# Editing a nanobody against an SCP2 domain protein

The target was an SCP2 sterol-binding domain-containing protein from Chloroflexota.

Target sequence: MPTIKQLFEWMPQYANEAAIQGVTKTIQFNVTGDDEGQYYIQVADGKVDTGEGAIENPDATITTPADVWLQITSGQLNGAVAYMTGKFKATGDLTVLMAMQNWFNMPGG

Starting nanobody, numbered sequentially: QVQLQESGGGLVQAGGSLRLSCAASERLSSIYFVGWFRQAPGREREFLAQILVERGITYYAESVKDRTTISRDNAKNTVYLEMNNLNADDTGIYFCAAISRSQRGLFEPYKYWGQGTQVTVSS

Here is the predicted structure of the unmutated complex.
Amino acid sequence: MPTIKQLFEWMPQYANEAAIQGVTKTIQFNVTGDDEGQYYIQVADGKVDTGEGAIENPDATITTPADVWLQITSGQLNGAVAYMTGKFKATGDLTVLMAMQNWFNMPGG
Amino acid sequence: QVQLQESGGGLVQAGGSLRLSCAASERLSSIYFVGWFRQAPGREREFLAQILVERGITYYAESVKDRTTISRDNAKNTVYLEMNNLNADDTGIYFCAAISRSQRGLFEPYKYWGQGTQVTVSS
Repeated sequence: MPTIKQLFEWMPQYANEAAIQGVTKTIQFNVTGDDEGQYYIQVADGKVDTGEGAIENPDATITTPADVWLQITSGQLNGAVAYMTGKFKATGDLTVLMAMQNWFNMPGG
Repeated sequence: QVQLQESGGGLVQAGGSLRLSCAASERLSSIYFVGWFRQAPGREREFLAQILVERGITYYAESVKDRTTISRDNAKNTVYLEMNNLNADDTGIYFCAAISRSQRGLFEPYKYWGQGTQVTVSS
């Protein structure tokens, strides 16, 4: 499994260009544990940008341990169960969580 | 259309154990996750455990992880829940549920539900 830093560094390379057309959304991540820090995803103008740091007025904010988020993104842990059991927190536009998975071409597929 | 049937409920003494079965109408290979939930009287449904059927990877609610095991038997199309050291707070209706492999997405809710089996723990 990648590290959190690697995940965010690689995400733009896996952008699904068709799926992100017309999308203008930002997601703030507050990661705890390994690679602890703030990261963002910004989808706009047919492109995905990611980086470290805080972004103003995100559409959604996700606070998660690194290992939890990597387990969700690898399909090892159902994300709805993780949210329901309090393994990560999300505020703002929670429909963005459902949409985000469509923005990327998943490796191994 | 995944149909699920729980069995193995009933009356159990405090300190005892339970073993519930969840029989699936389809081969387990067509199922992504199976989970167990329970609902005590007057309370909301509570997640207990889930299993990623293909790989056998398990996940447990923190409140029960020390005394709970979820497992599968692909030959019998059955998923099991074992729970030890029962107490009165474990009384309730226990449900198994599934996410089919035909459902897409990392955040899909459990769609297919059994009718539930009653577990009553004598105090």

All structures and outcomes here were computed rather than measured, and real binding may differ.

## CDR1 and the CDR3 aromatics

Step 1 was F33Y, in CDR1, where the binder's Phe33 lay against target Gln76, Leu77 and Asn78. When it was introduced, predicted binding weakened. Tyr33 hydrogen-bonded to the backbone of target Gly75 but kept its packing only with Asn78, so the new bond apparently did not repay the lost contact. The starting sequence remained the working design.

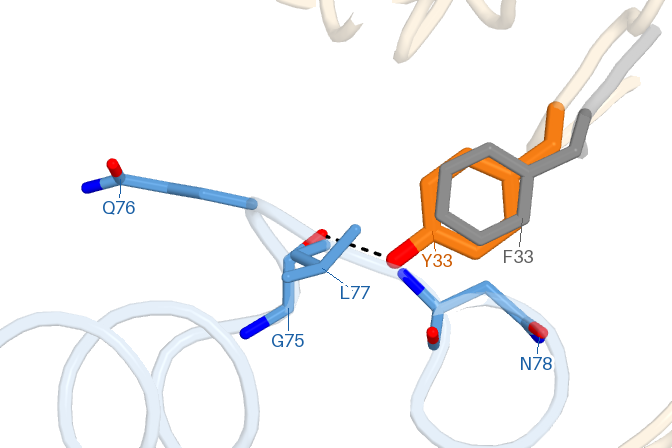
F33Y beside target Gly75 to Asn78, with the old side chain gray, the new one orange and target residues blue. The close-ups each come from a single predicted structure, whose polar contacts are dashed; a bond that most other predictions lack is treated as absent in the text.

Step 2 was F107L, in CDR3. The binder's Phe107 sat among target Trp69, Ile72, Gly79, Phe88 and Leu97. The variant showed far poorer predicted binding and was dropped. It could not be placed reliably on the target; leucine, though hydrophobic, probably lacked the size and flat face to fill this pocket.

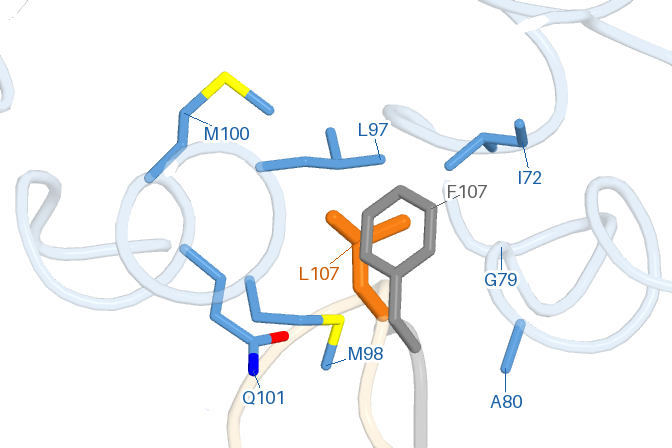
F107L among target Ile72, Gly79, Leu97 and Met98.

Step 3 paired F33Y with Y110F, removing the hydroxyl from a CDR3 tyrosine that touched target Val81. The predicted binding call was essentially no change, and the working design stood. Tyr33 behaved as before, Phe110 still met Val81, and binder Tyr59 lost target Lys87. Since F33Y alone had cost something, Y110F seemed to compensate, perhaps because a nonpolar ring suited valine.

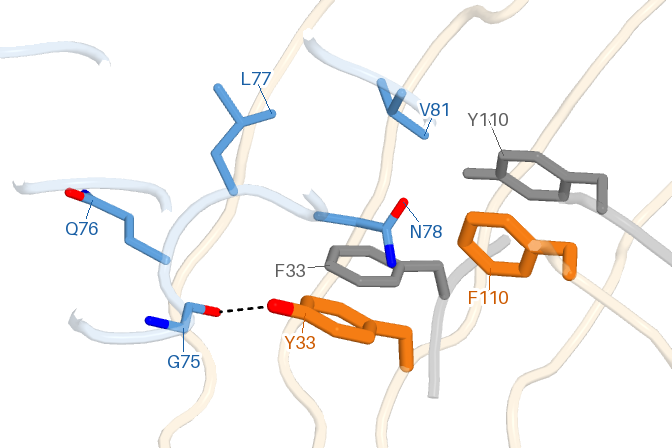
F33Y and Y110F with target Gly75 to Asn78 and Val81.

Step 4 combined Y32M, L52M, F107Y and Y110F. Besides the pocket and Val81 contacts, this involved binder Tyr32, hydrogen-bonded to the target's Gly75 backbone, and Leu52, which only grazed Gly75 and Gln76. The modelled complex seemed much more loosely bound, and the edits were discarded. No dependable pose emerged, and no single edit could be blamed.

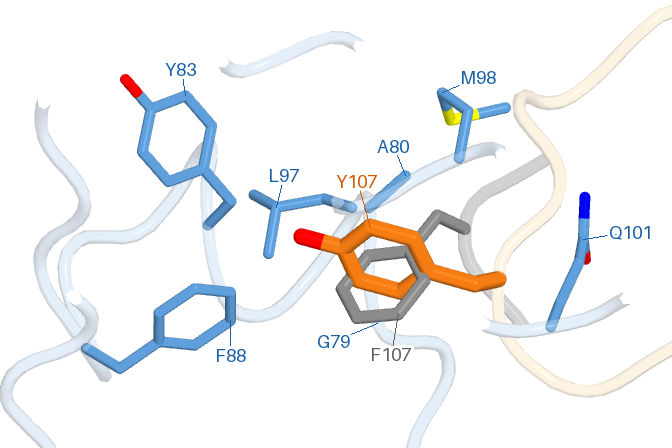
F107Y near target Gly79, Tyr83, Phe88 and Leu97.

## CDR2 and neighbouring contacts

Step 5 was L52V, shortening the CDR2 leucine that skimmed target Gly75 and Gln76. In silico, it raised affinity, and the variant became the working design. Val52 packed against Gln76, and binder Tyr32 gained packing with Gly75. The compact side chain may have let this target loop settle closer.

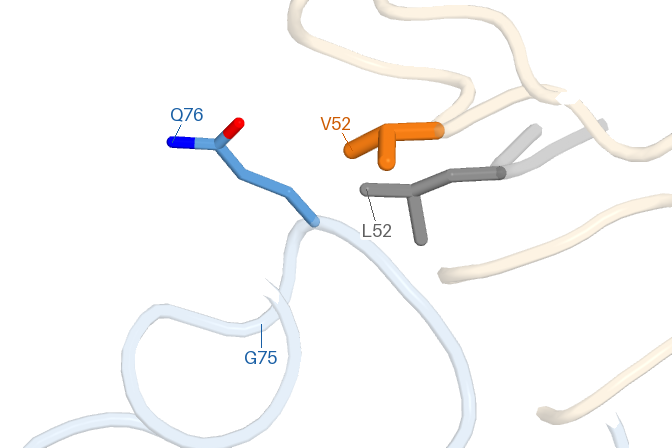
L52V beside target Gly75 and Gln76.

Step 6 combined Y32R, Y59S, L106R and Y110F. The original residues touched, respectively, target Gly75; Leu77 and Lys87; Thr73, with backbone bonds to Gly79 and Gln101; and Val81. Compared with the working design, the set was predicted to reduce affinity sharply, and it was not kept. The pose was uncertain. Losing a ring at binder position 59 or putting charge at 106 were plausible causes, neither tested alone.

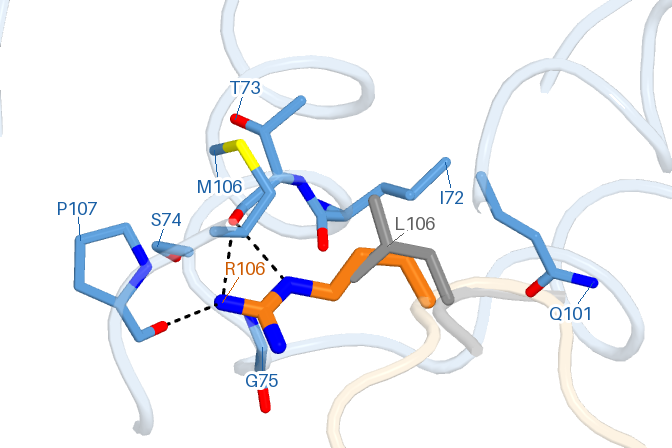
L106R near target Ile72, Thr73, Gln101 and Met106.

Step 7 tried F107Y alone. Binder Phe107 now touched target Trp69, Ile72, Gly79, Phe88, Leu97 and Met98. When the hydroxyl was added, predicted binding weakened, so phenylalanine stayed. Tyr107 still occupied the pocket but traded Phe88 and Met98 for Met100 and Gln101, while binder Ile99 lost target Asn78. The hydroxyl probably fitted poorly in such greasy surroundings and displaced the ring.

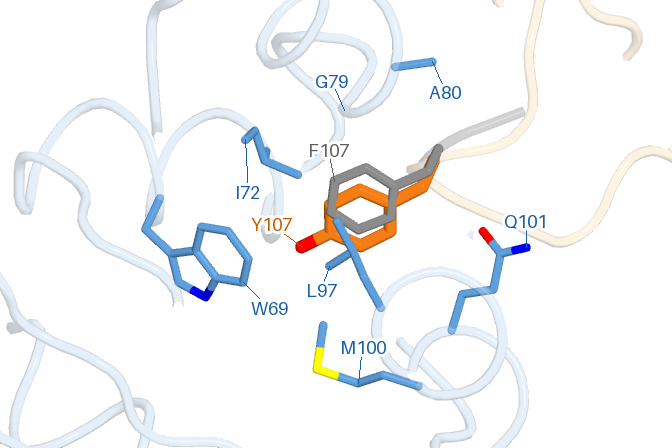
F107Y among target Trp69, Ile72, Leu97, Met100 and Gln101.

Step 8 was V52I, adding a carbon to the valine that rested on target Gln76. The variant showed poorer predicted binding, and valine was retained. Ile52 still reached Gln76, but its binder neighbours suffered: Tyr32 lost packing with target Gly75, Ile57 lost Gln76, and Gln50 lost its bond to the Asn78 backbone. Like leucine, isoleucine appeared too large here.

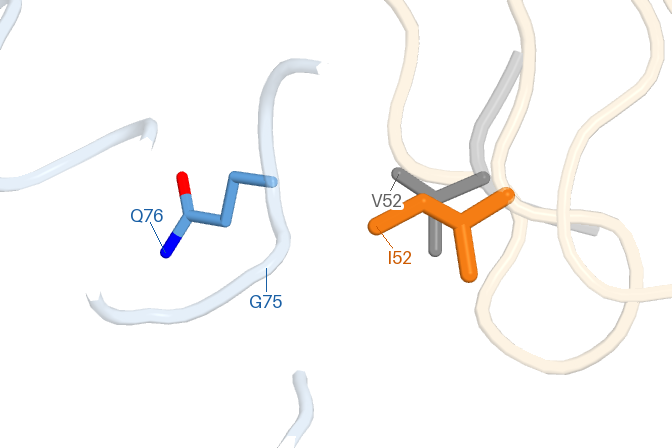
V52I beside target Gly75 and Gln76.

## Along CDR3

Step 9 combined I99S and Y110I, at binder residues lying against target Asn78 and Val81, respectively. The predicted binding call was a large loss, and neither was kept. There was no trustworthy pose to inspect. Shrinking both side chains may have removed support for CDR3 as well as contact with the target.

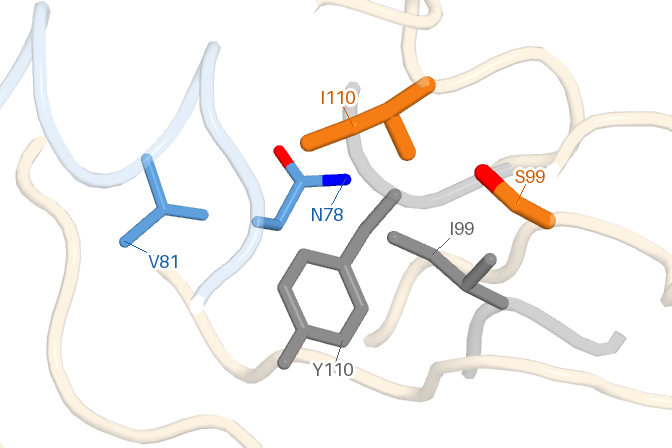
I99S and Y110I with target Asn78 and Val81.

Step 10 paired Y59L with I99R. Binder Tyr59 packed against target Leu77 and Lys87, and Ile99 against Asn78. With these edits, the modelled complex seemed far looser, and the working design stood. The pose was unresolved, leaving open whether the missing ring or the bulky new charge mattered more.

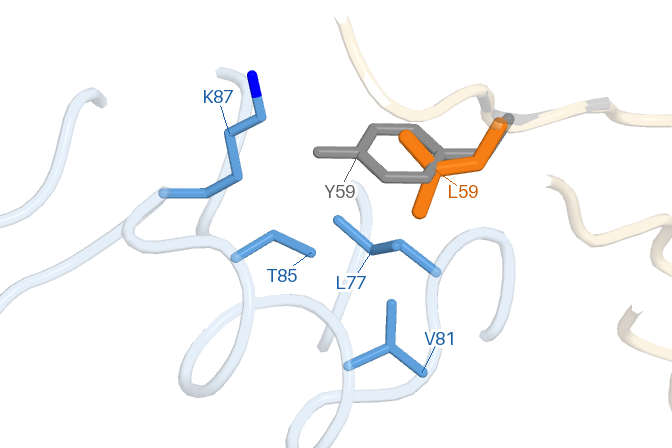
Y59L, laid onto the earlier design's pose, with target Leu77, Val81, Thr85 and Lys87.

Step 11 combined Y32F, I99L, L106A and P109M. The old residues met target Gly75, Asn78, Thr73 and, faintly, Ala80, in that order. In silico, the set lowered affinity greatly and was rejected. No reliable pose formed. It removed a hydrogen-bonding hydroxyl, much of a hydrophobic side chain and a loop-stiffening proline, any of which might have mattered.

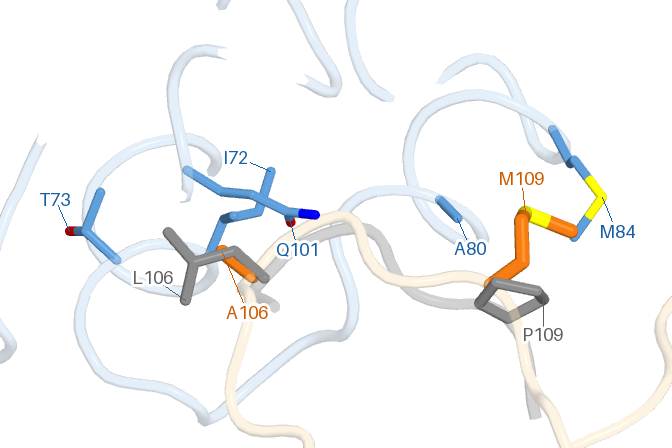
L106A and P109M near target Ile72, Thr73, Ala80 and Met84.

Step 12 combined Q50T, R104T, F107V and E108Y. Binder Gln50 hydrogen-bonded to the backbone of target Gln76 and Asn78, Arg104 brushed Gly109, Phe107 filled the pocket, and Glu108 bonded through its backbone to Asn78. Against the working design, affinity was predicted to fall steeply, and the set was dropped. The pose was again uncertain. Given the leucine result, valine at 107 was a likely contributor.

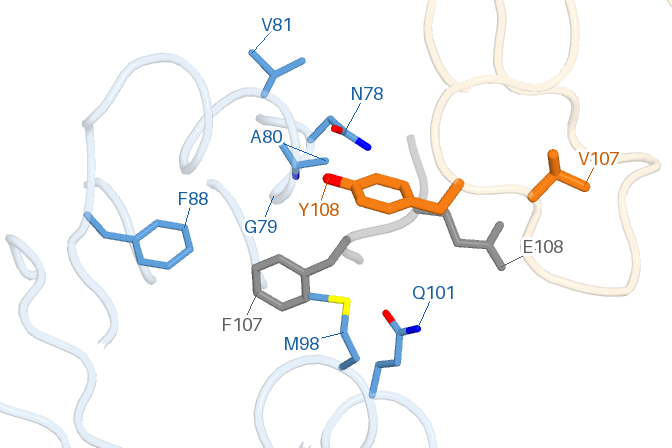
F107V and E108Y, laid onto the earlier design's pose, with target Asn78, Gly79, Phe88 and Met98.

Step 13 paired L106W with Y110F. Binder Leu106 touched target Thr73 and made backbone bonds to Gly79 and Gln101, while Tyr110 touched Val81. When both were introduced, predicted binding improved, giving a new working design. Trp106 kept those bonds and spread across target Met11, Ile72, Thr73, Met100 and Met106, and Phe110 stayed on Val81. Binder Ile99 lost Asn78, and Phe107 lost Ile72. The broad indole plausibly covered more hydrophobic surface, though the two edits shared the credit.

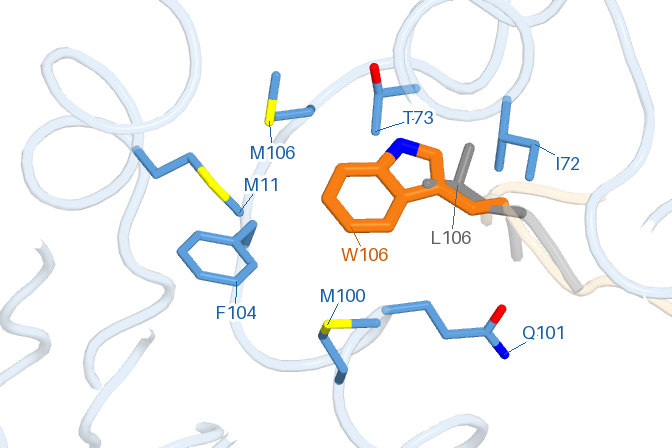
L106W among target Met11, Ile72, Thr73, Met100 and Met106.

Step 14 was W106T, putting a small polar residue in place of the tryptophan on that methionine-rich target patch. The variant showed much poorer predicted binding, so tryptophan stayed. Thr106 preserved the backbone bonds but packed only against target Ile72. Binder Phe107 exchanged Met98 for Ile72, and Glu108 gained a bond to Gln101. Hydrogen bonds apparently could not replace hydrophobic coverage.

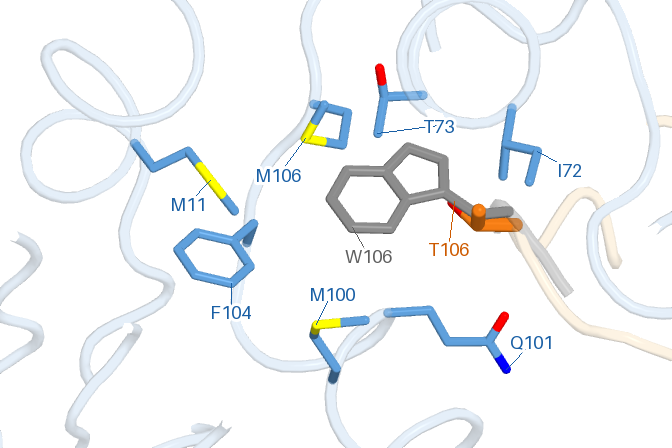
W106T among target Met11, Ile72, Thr73, Met100 and Met106.

## Around the target's Gly75 to Asn78 loop

Step 15 combined F33Y and P109E. Binder Phe33 lay against target Gln76, Leu77 and Asn78, while Pro109 had no persistent contact. The predicted binding call was about even, and neither edit was carried forward. Tyr33 bonded to the backbone of Gly75, Leu77 and Asn78 and packed against the latter two, while Glu109 stayed clear. The contacts did not explain why the extra bonds brought no gain.

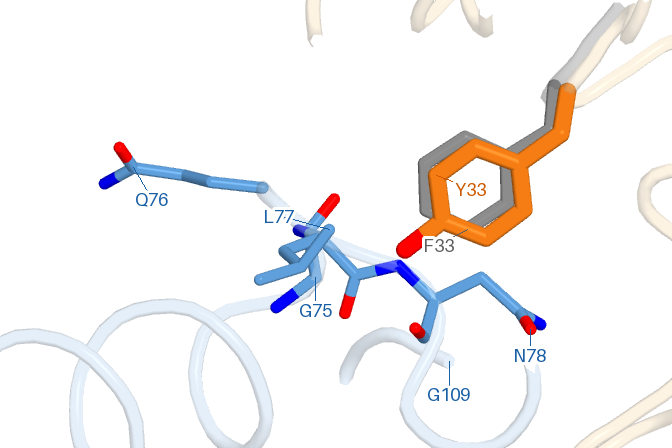
F33Y with target Gly75 to Asn78 and Gly109.

Step 16 combined F33V, V52I, Y59F and F107L. Binder Phe33 and Val52 lay on the target loop, Phe107 occupied the pocket, and Tyr59 spanned Leu77, Val81, Thr85 and Lys87, hydrogen-bonding to Thr85. The modelled complex seemed much more loosely bound, and the set was discarded. Val33 lost steady contact, Phe59 lost Thr85, and Leu107 packed only against Gly79 and Phe88. Ile52 kept Gln76, but binder Gln50 lost its loop bonds. V52I and F107L had each been unfavorable alone and probably contributed again.

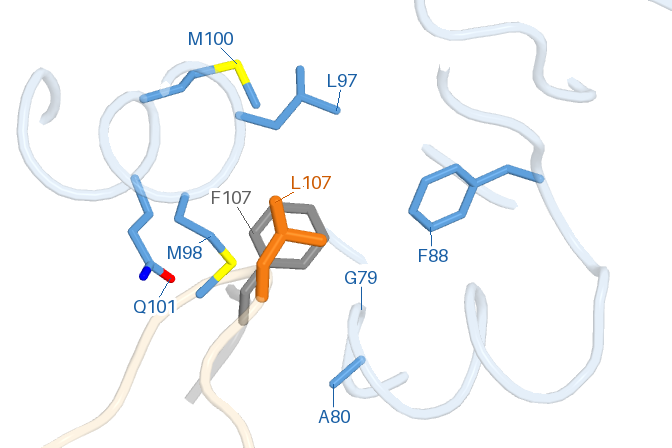
F107L among target Gly79, Phe88, Leu97 and Met98.

Step 17 paired Y32K with Q50L. Binder Tyr32 bonded to target Gly75 and packed against it and Gly109; Gln50 bonded to the Gln76 and Asn78 backbone and touched Leu77. In silico, the pair lowered affinity substantially and was dropped. Lys32 hardly reached Gly75, and Leu50 touched Val81 instead of the loop. Binder Ile57 lost Gln76, and Tyr59 lost Val81 and its Thr85 bond. Leucine's side chain cannot hydrogen-bond, which may have helped loosen the loop contacts.

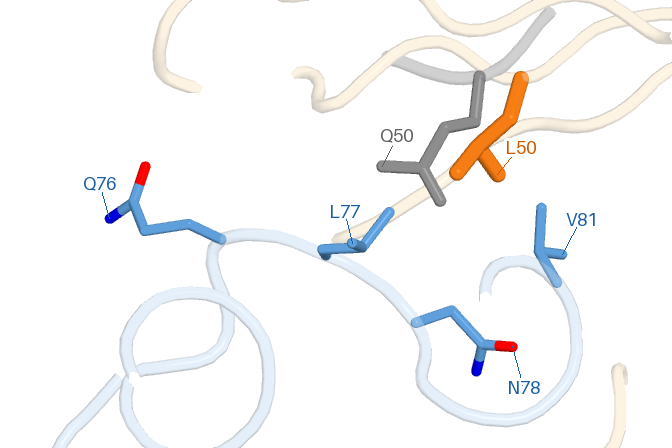
Q50L near target Gln76, Leu77, Asn78 and Val81.

Step 18 combined Y32R, F33Y, E54S and E108A. Binder Tyr32 and Phe33 lay along the target loop, Glu54 had no lasting contact, and Glu108 bonded through its backbone to Asn78. Compared with the working design, the set was predicted to enhance affinity, and it was kept. Arg32 bonded to the backbone of target Gly108, while Tyr33 took over the Gly75 bond and packed against Leu77 and Asn78. Ser54 stayed clear, Ala108 kept the Asn78 bond, and binder Arg55 gained one to the target's Ser74 backbone. The rearranged bonds or the removal of negative charge may have helped, but no edit was isolated.

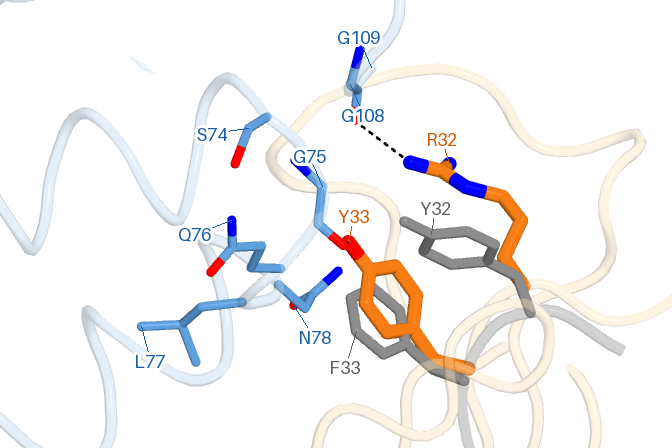
Y32R and F33Y with target Ser74 to Asn78, Gly108 and Gly109.

## What the target wants

The step 18 design was the best overall, with a confidently modelled interface and far stronger predicted binding than the start. It carried Y32R, F33Y, L52V, E54S, L106W, E108A and Y110F.

Final sequence: QVQLQESGGGLVQAGGSLRLSCAASERLSSIRYVGWFRQAPGREREFLAQIVVSRGITYYAESVKDRTTISRDNAKNTVYLEMNNLNADDTGIYFCAAISRSQRGWFAPFKYWGQGTQVTVSS

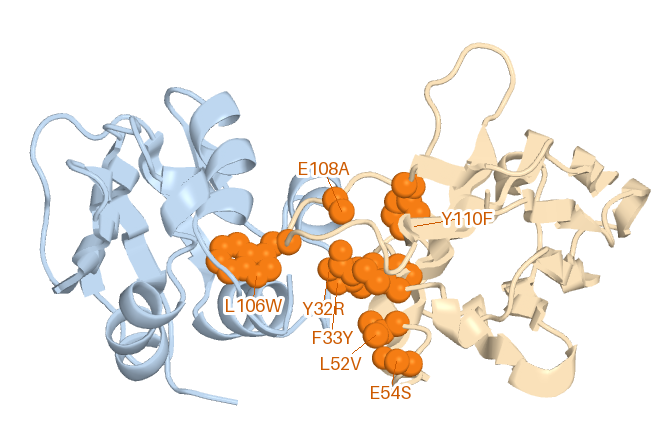
The final complex, with the target pale blue, the binder pale orange and side chains that differ from the start as orange spheres.

The predictions favored large hydrophobic rings side by side in CDR3: phenylalanine at 107 in the pocket lined by target Trp69, Phe88, Leu97 and Met98, and tryptophan at 106 over Ile72, Thr73, Met100 and Met106. Backbone bonds from binder positions 106 to 108 accompanied them, and the one at 108 needed no more than alanine. Binder Phe47, Tyr59 and Phe110 covered the target surface around Val81.

Along target Ser74 to Asn78, the favored arrangement was a compact valine at binder position 52, with Tyr33, Gln50 and Arg55 hydrogen-bonding to the target backbone. Tyr33 and Arg32 were favored only as part of a combination.

The predictions argued against shrinking 106 to threonine, shrinking or hydroxylating 107, and enlarging 52. Variants replacing Gln50, Tyr59 or Ile99 also fared badly, though always alongside other edits. An added hydrogen bond was no assurance of a predicted gain, especially when packing was lost with it.